# Designing a nanobody against a phosphomevalonate dehydratase small subunit-like protein

The target is a phosphomevalonate dehydratase small subunit-like domain-containing protein from the Terrabacteria group.

Target sequence: MKKVILHGRKVVGGCSEGEALVTRDTISGWGGIDAMTGTITERRHELRGQSFKDRVLVFPGAKGSSGTSMVFHTTRLVGSAPRALIYNDMTTKAALSSVLLHVPTVTELDRDPLEVIKTGDWVKVDADNGTVEVTRK

Starting nanobody, numbered sequentially along the chain: EVQLVESGGGLVQPGGSLRLSCTASGMISSDYAMGWYRQAPGNQRELAATIYSDGTILYADSVKGRFTISRDKNTVYLQMNSLKPEDTAVYYCHLLYLDDGDEIFDYWGQGTQVTVSS

The predicted pose of the binder on its target:
């Protein structure tokens, strides 16, 4: 199997790996996530009904609601959080969500992760070294 | 400095009811979550119920239909009906809020014992 390695910017250190859950839709916490299960519930979201629990969540970025950071914090408290984060846009709210989750996070990758990574791929995030290793399923 | 004042615990028979309250002293920002986590001896602390500033409510599956969380200004209430021995725990009020500087703060109450026993 061929491995692809992406290089990016550390947001939160650490190393974790898991099955990727990838979306081109932004994620909203207010009314869009069931924090108890880590399930996306927004009716028009392409991942509706899927859980990011223990997965490597790959998404374009967080849009400007403080509620999203608070819902992600709740997912950590209840044990439904993603295992690692990868996103395109470094914003204050995205960074805050990453810090509150305390999971390895990489952003500003040298290739678009939404094009390179597919849901179901095995992804190893080594945020301490700023690397994302993708193993195609 | 924000402080949480809890009340309402006690001893009750199975099938009984209790109402917990928690008041946050001080100003609460417009972005917060407030609710109750519980911890039985030997277990990890778990969410029972929380309410967000936008009115969104979360319940643990184990309490849905039996517990109701509500809010009046800076006070939240947890009405606990049809109580079971499995609900025996220390119930901690929890406040999570975002201040004007985009910092998030966790505050925990001292805990209120709820005991459901014959």
């Amino acid at each position: 199997m061929k491995k692809v390695i992406l290089h990016g910017r550390k947001v939160v250190g650490g190393c974790s790996e898991g099955e990727a859950l990838v979306t081109r839709d932004t994620i909203s916490g207010w009314g869009g996530i069931d924090a108890m299960t880590g399930t996306i519930t927004e009716r028009r979201h392409e991942l509706r009904g899927q859980s990011f629990k223990d997965r490597v969540l790959v998404f374009p970025g967080a849009k400007g609601s403080s509620g999203t950071s608070m819902v992600f914090h709740t997912t950590r408290l209840v044990g439904s959080a993603p295992r690692a984060l990868i996103y395109n846009d470094m914003t204050t709210k995205a960074a805050l969500s990453s810090v509150l989750l305390h999971v390895p996070t990489v952003t500003e990758l040298d290739r678009d992760p939404l094009e390179v990574i597919k849901t179901g791929d095995w992804v190893k995030v080594d945020a301490d070294n700023g690397t994302v290793e993708v193993t195609r399923k | 400095e924000v402080q949480l004042v809890e009340s309402g615990g006690g001893l009750v028979q199975p099938g009984g009811s209790l109402r917990l309250s928690c008041t946050a002293s001080g100003m609460i920002s417009s972005d917060y979550a407030m609710g109750w986590y519980r911890q039985a001896p030997g277990n990890q602390r778990e969410l029972a119920a929380t309410i967000y500033s936008d009115g969104t409510i979360l319940y643990a599956d184990s309490v849905k239909g039996r517990f109701t969380i509500s809010r009046d200004k800076n006070t939240v209430y947890l009405q606990m009906n049809s109580l079971k021995p499995e609900d025996t725990a220390v119930y901690y009020c929890h406040l999570l809020y975002l201040d004007d500087g985009d910092e998030i703060f966790d505050y925990w109450g001292q805990g209120t014992q709820v005991t459901v026993s014959s």

All structures and binding effects here are computed rather than measured.

## CDR3 and the rim of the interface

Does D102N improve the nanobody's recognition of the target?

Prediction: No, recognition is essentially unaffected. In CDR3, D102 forms a salt bridge with target K93, whereas neutral asparagine only grazes target L96. The charge pair appears dispensable, and the starting design remains the running best.

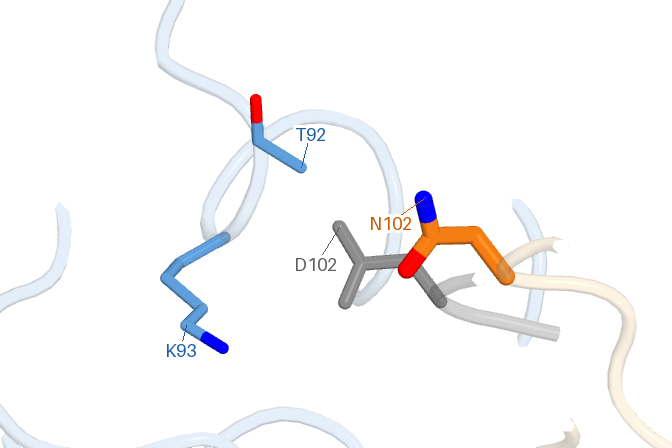
D102N beside target T92 and K93, with the old side chain gray, the new one orange and target residues blue. Only one of the repeated predictions is pictured each time, with dashes for its possible hydrogen bonds; the description keeps to bonds found in a majority of the models.

Does H94L make a stronger binder, a weaker binder, or no difference?

Prediction: A weaker binder. H94, at the base of CDR3, lightly touches target L77. Leucine might seem a natural partner for that hydrophobic residue, but the candidate has no reliable modelled placement and is dropped.

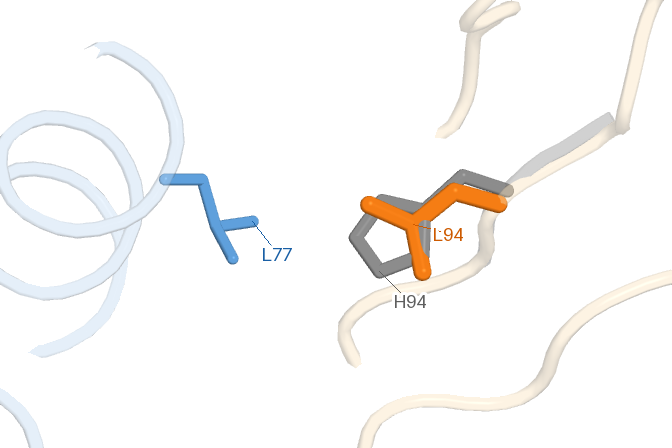
H94L near target L77.

Is H94W likely to reinforce the interaction?

Prediction: No, it likely undermines it. A larger ring replaces the histidine beside target L77, and the placement is again uncertain. Histidine's size or polarity may matter, though its slight contact explains neither loss.

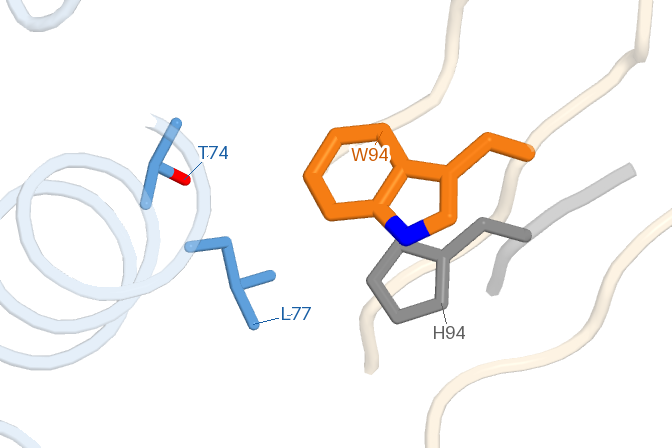
H94W with target T74 and L77.

Would the L58W candidate bind less well than the running best?

Prediction: Yes, less well. L58 in CDR2 brushes target A35 and T74, and the tryptophan version yields no trustworthy complex. This edge may lack room for a double ring.

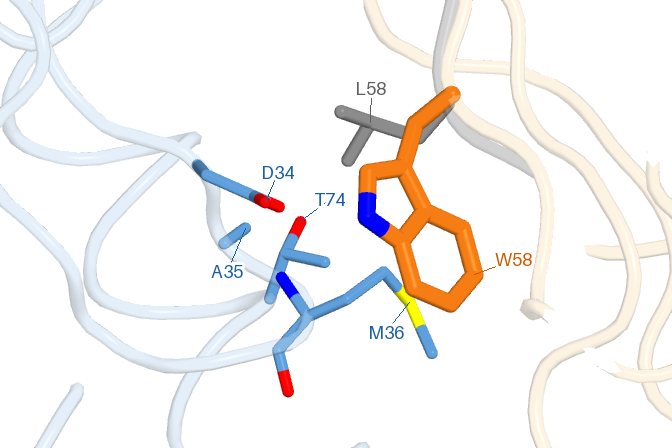
L58W overlaid on the earlier design's pose, with target D34, A35, M36 and T74.

## The loops along the target helix

Does D31I/Y32F/Y97E confer better recognition?

Prediction: No, recognition worsens sharply. In CDR1, D31 hydrogen-bonds to target S66 and Y32 grazes target M70, while Y97 in CDR3 has no lasting partner. The candidate cannot be placed with confidence, and no single edit can take the blame.

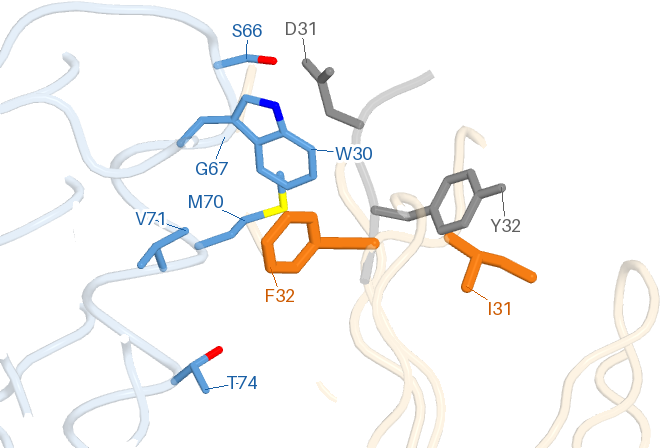
Y32F and D31I among target W30, S66, G67, M70, V71 and T74.

Where does D31W belong: stronger, weaker or unchanged?

Prediction: Much weaker. Tryptophan removes the carboxylate that accepts a hydrogen bond from target S66, and no dependable binding arrangement emerges. Losing that bond, adding bulk, or both could be responsible.

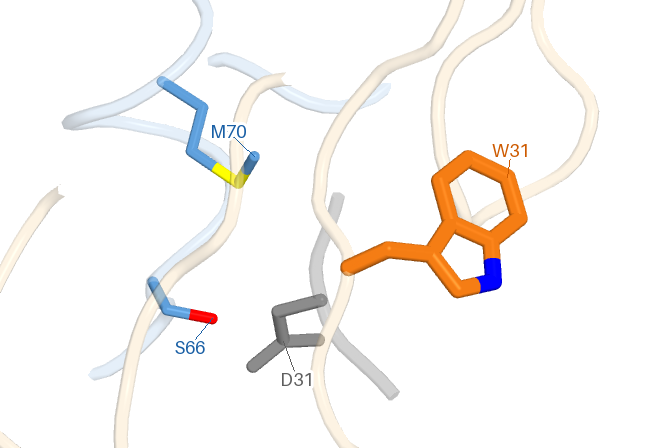
D31W superimposed on the earlier design's pose, beside target S66 and M70.

Is the interaction likely to be reinforced by I104L/F105N/D106E?

Prediction: No, it is likely left as is. In CDR3, I104 rests against target L96 and L100; leucine keeps target L100 and shifts toward M70 and H73. Glutamate preserves D106's hydrogen bond to target H73, and position 105 has no persistent contact either way. Binder Y52 loses touch with target M70. Conserved chemistry at 104 and 106 may explain the tolerance, but the edits are not kept.

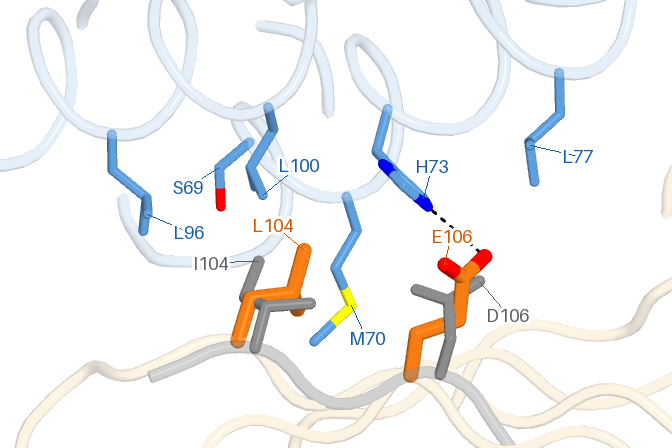
I104L and D106E with target S69, M70, H73, L77, L96 and L100.

Would Y52F/T56W/L96V bind less well than the running best?

Prediction: Yes, far less well. In CDR2, Y52 lies against target W30, M70 and V71 and hydrogen-bonds to T74, while binder T56 skims target W30 and G31. Binder L96, in CDR3, presses on target M70 and H73. With all three changed, the complex is too uncertain to reveal the cause.

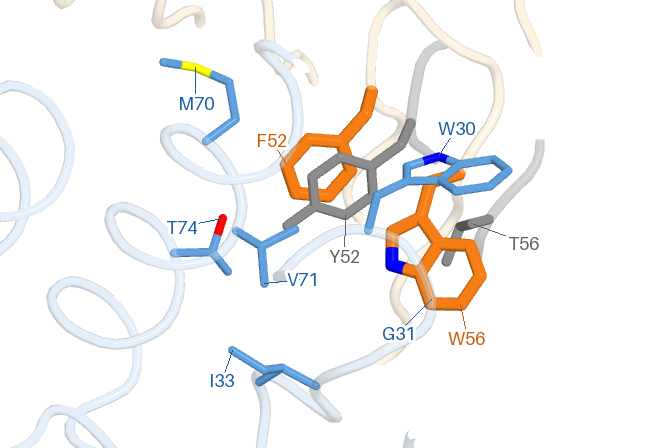
Y52F and T56W near target W30, G31, I33, M70, V71 and T74.

Does Y97W improve recognition?

Prediction: No, recognition stays about the same. Y97 has no sustained target contact, and tryptophan only brushes target M70, apparently burying too little surface to matter. Tyrosine stays.

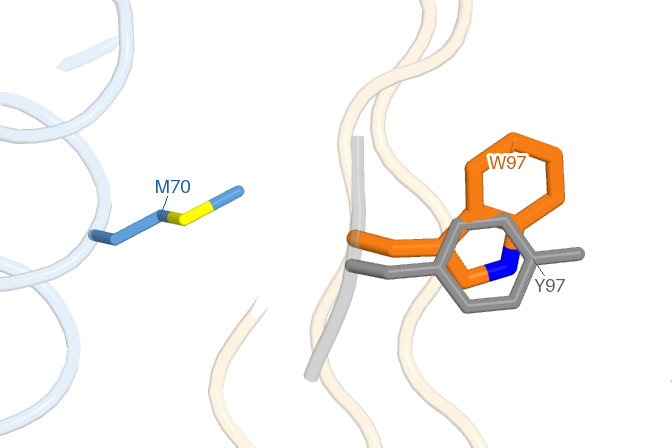
Y97W beside target M70.

Is D31L stronger, weaker or no different?

Prediction: Much weaker. Leucine is close to aspartate in size, but its side chain cannot hydrogen-bond to target S66, and the candidate has no convincing placement. Since every hydrophobic replacement here accompanies a large loss, polarity seems more important than size alone.

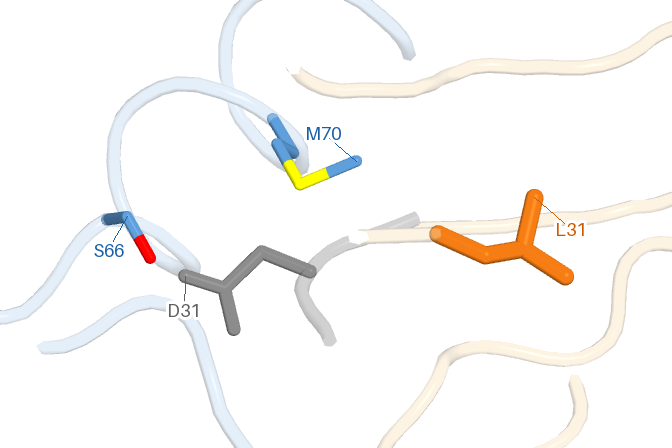
D31L laid onto the earlier design's pose, with target S66 and M70.

## CDR2 around target W30

Is Y52F on its own likely to reinforce the interaction?

Prediction: Yes, it likely does. Phenylalanine keeps target W30 and V71, loses M70, and trades the hydrogen bond to T74 for nonpolar contact. A ring suits this largely hydrophobic patch, although the contacts do not explain the gain. Y52F becomes the running best.

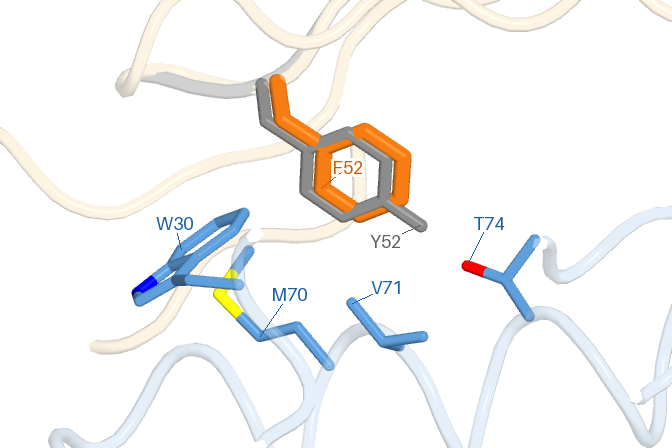
Y52F among target W30, M70, V71 and T74.

Would F52N/D54Q/D99S bind less well than the running best?

Prediction: Yes, less well. Asparagine at 52 retains target W30 but loses V71 and T74. Position 54 still leans on target W30, and 99 in CDR3 remains without a stable partner. The missing ring is a plausible cause, though it is not tested alone.

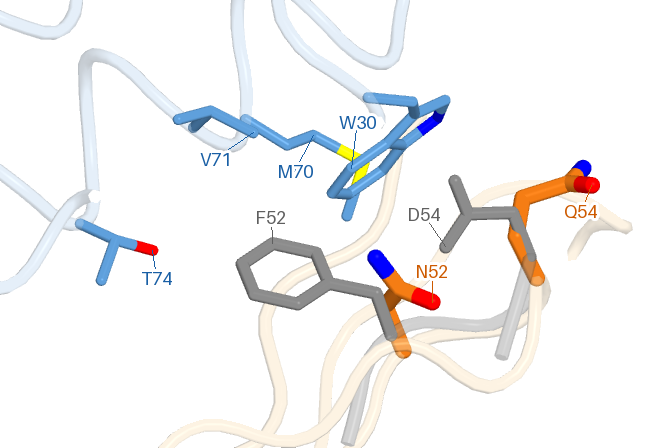
F52N and D54Q with target W30, M70, V71 and T74.

## The hydrophobic patches under CDR2 and CDR3

Does Y32W/D54E/I104Y confer better recognition?

Prediction: Yes, recognition improves. Binder W32 still only grazes target M70, and E54 stays against target W30. Y104 covers target L96 and L100, giving up isoleucine's contact with S69. Larger side chains may fill the interface better, but the contacts single out none of them. All three edits join Y52F in the running best.

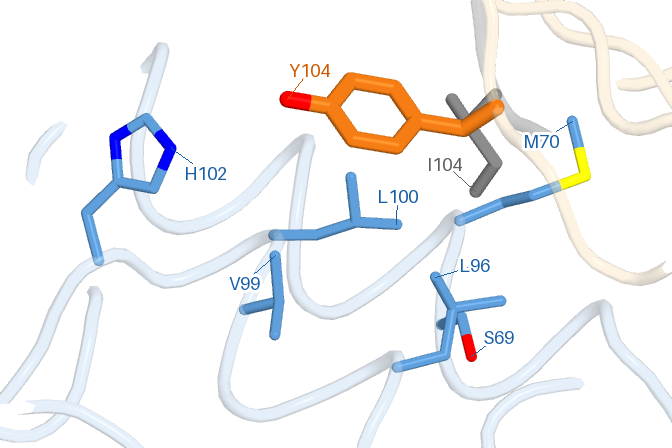
I104Y beside target S69, M70, L96, V99, L100 and H102.

How would you sort W32F/E54D/Y104L: stronger, weaker or unchanged?

Prediction: Weaker. F32 keeps a light touch on target M70, D54 adds a hydrogen bond to its contact with target W30, and L104 exchanges target L96 for H73 while holding L100. All three side chains shrink, which may cost more than the new bond returns. The edits are discarded.

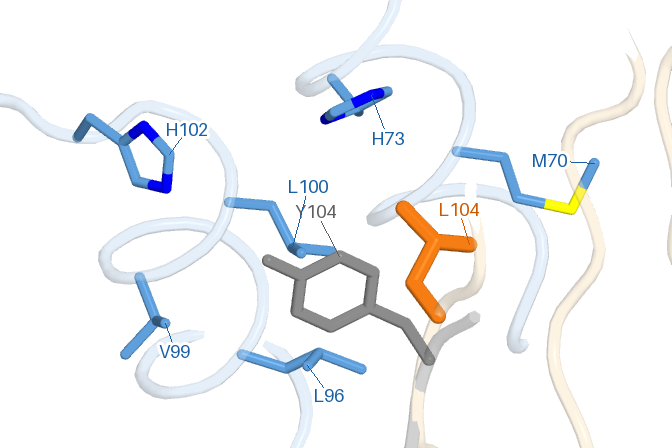
Y104L with target M70, H73, L96, V99, L100 and H102.

Is the reversal F52Y likely to reinforce the interaction?

Prediction: Yes, it is likely reinforced. Tyrosine keeps target W30 and V71 and recovers both M70 and the hydrogen bond to T74. Elsewhere, binder L98 gains contact with target L96, binder Y104 with target V99, and framework W108 with target L77. Because the opposite edit helps in the starting design, the hydroxyl's value seems to depend on the residues at 32, 54 and 104. This candidate becomes the running best.

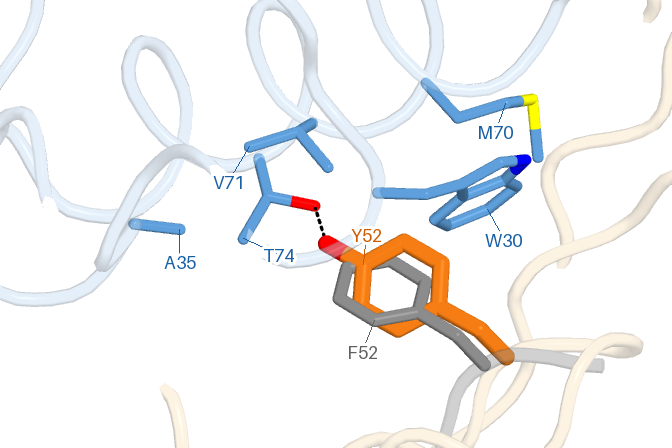
F52Y among target W30, A35, M70, V71 and T74.

Would Y52F/L98I/Y104I bind less well than the running best?

Prediction: Yes, less well. F52 loses target V71 and the bond to T74. In CDR3, I98 keeps target S66 and M70 but releases L96, and I104 trades target V99 for L96. Both patches may fit less closely, though the edits' effects cannot be separated.

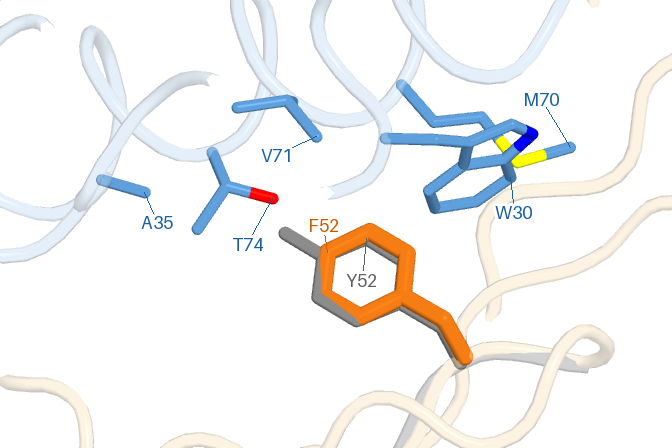
Y52F, from Y52F/L98I/Y104I, with target W30, A35, M70, V71 and T74.

Does Y52F/D99S/Y104I improve recognition?

Prediction: No, recognition worsens greatly. F52 keeps the ring contacts without the bond to target T74, I104 again swaps target V99 for L96, and position 99 stays unengaged. Binder L98, D102 and W108 also lose target M70, T92 and L77, respectively. This suggests a wider loosening, in which the recurring Y52F/Y104I pair may play a part.

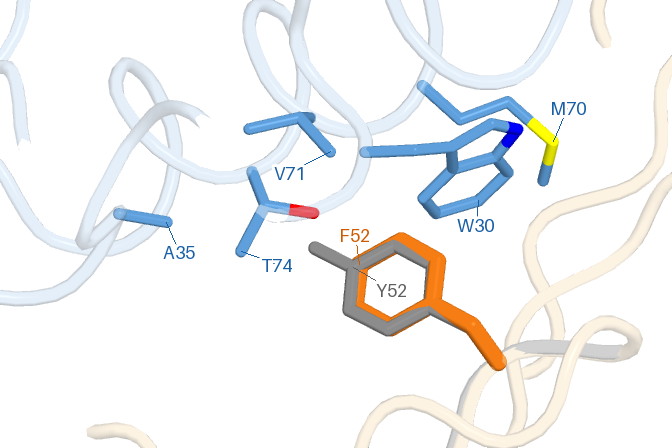
Y52F, from Y52F/D99S/Y104I, near target W30, A35, M70, V71 and T74.

Does L96Y in the nanobody make it stronger, weaker or no different?

Prediction: Weaker. Tyrosine meets target M70 and H73 just as leucine does, but binder D102, Y104 and W108 lose target T92, V99 and L77, respectively. The larger side chain may prop the surfaces apart, and the edit is not kept.

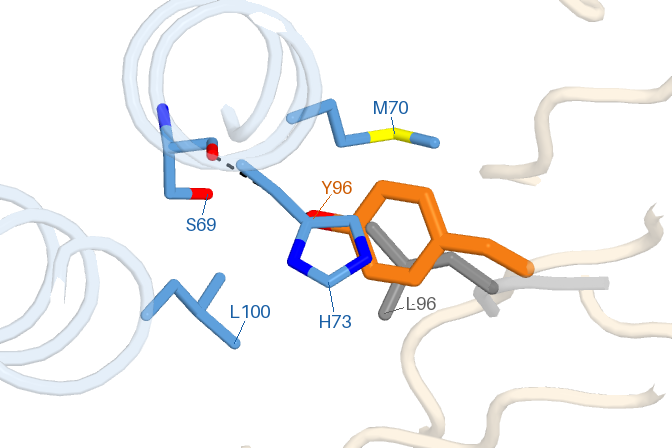
Binder L96Y with target S69, M70, H73 and L100.

## The whole interface

The best design overall carries Y32W/D54E/I104Y: EVQLVESGGGLVQPGGSLRLSCTASGMISSDWAMGWYRQAPGNQRELAATIYSEGTILYADSVKGRFTISRDKNTVYLQMNSLKPEDTAVYYCHLLYLDDGDEYFDYWGQGTQVTVSS

It is predicted to bind far better than the start, with moderate confidence in the modelled interface.

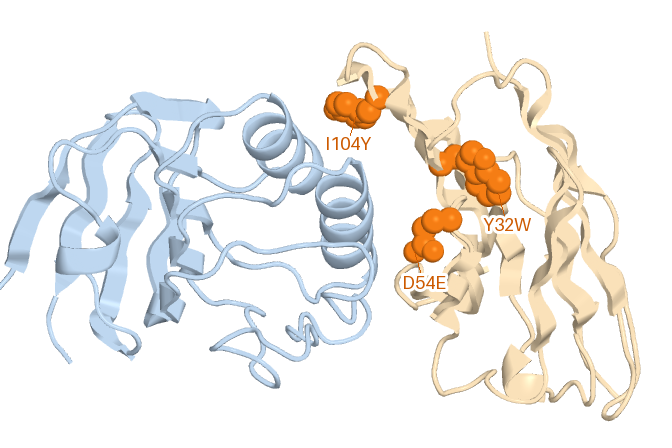
The final complex, with the target pale blue, the binder pale orange and side chains that differ from the start as orange spheres.

The predictions favor broad hydrophobic contact supported by a few polar anchors. The anchors are aspartate at binder position 31, facing target S66, and an acidic residue at 106, facing target H73. Position 52 favors an aromatic ring against target W30, M70 and V71. Tyrosine, which also bonds to target T74, is preferred there once the binder has W32, E54 and Y104, a trio supported only as a group.

In CDR3, the favored design puts L96 against target M70 and H73, L98 against target S66, M70 and L96, and Y104 against target V99 and L100. Framework Y37 and W108 meet target L77, and framework L47 meets target M36 and V78, though no edit tests these three.

The predictions argue against hydrophobic residues at binder position 31, leucine or tryptophan at 94, and bulky rings at 58 or 96. They also favor retesting position 52 whenever the rest of the interface changes.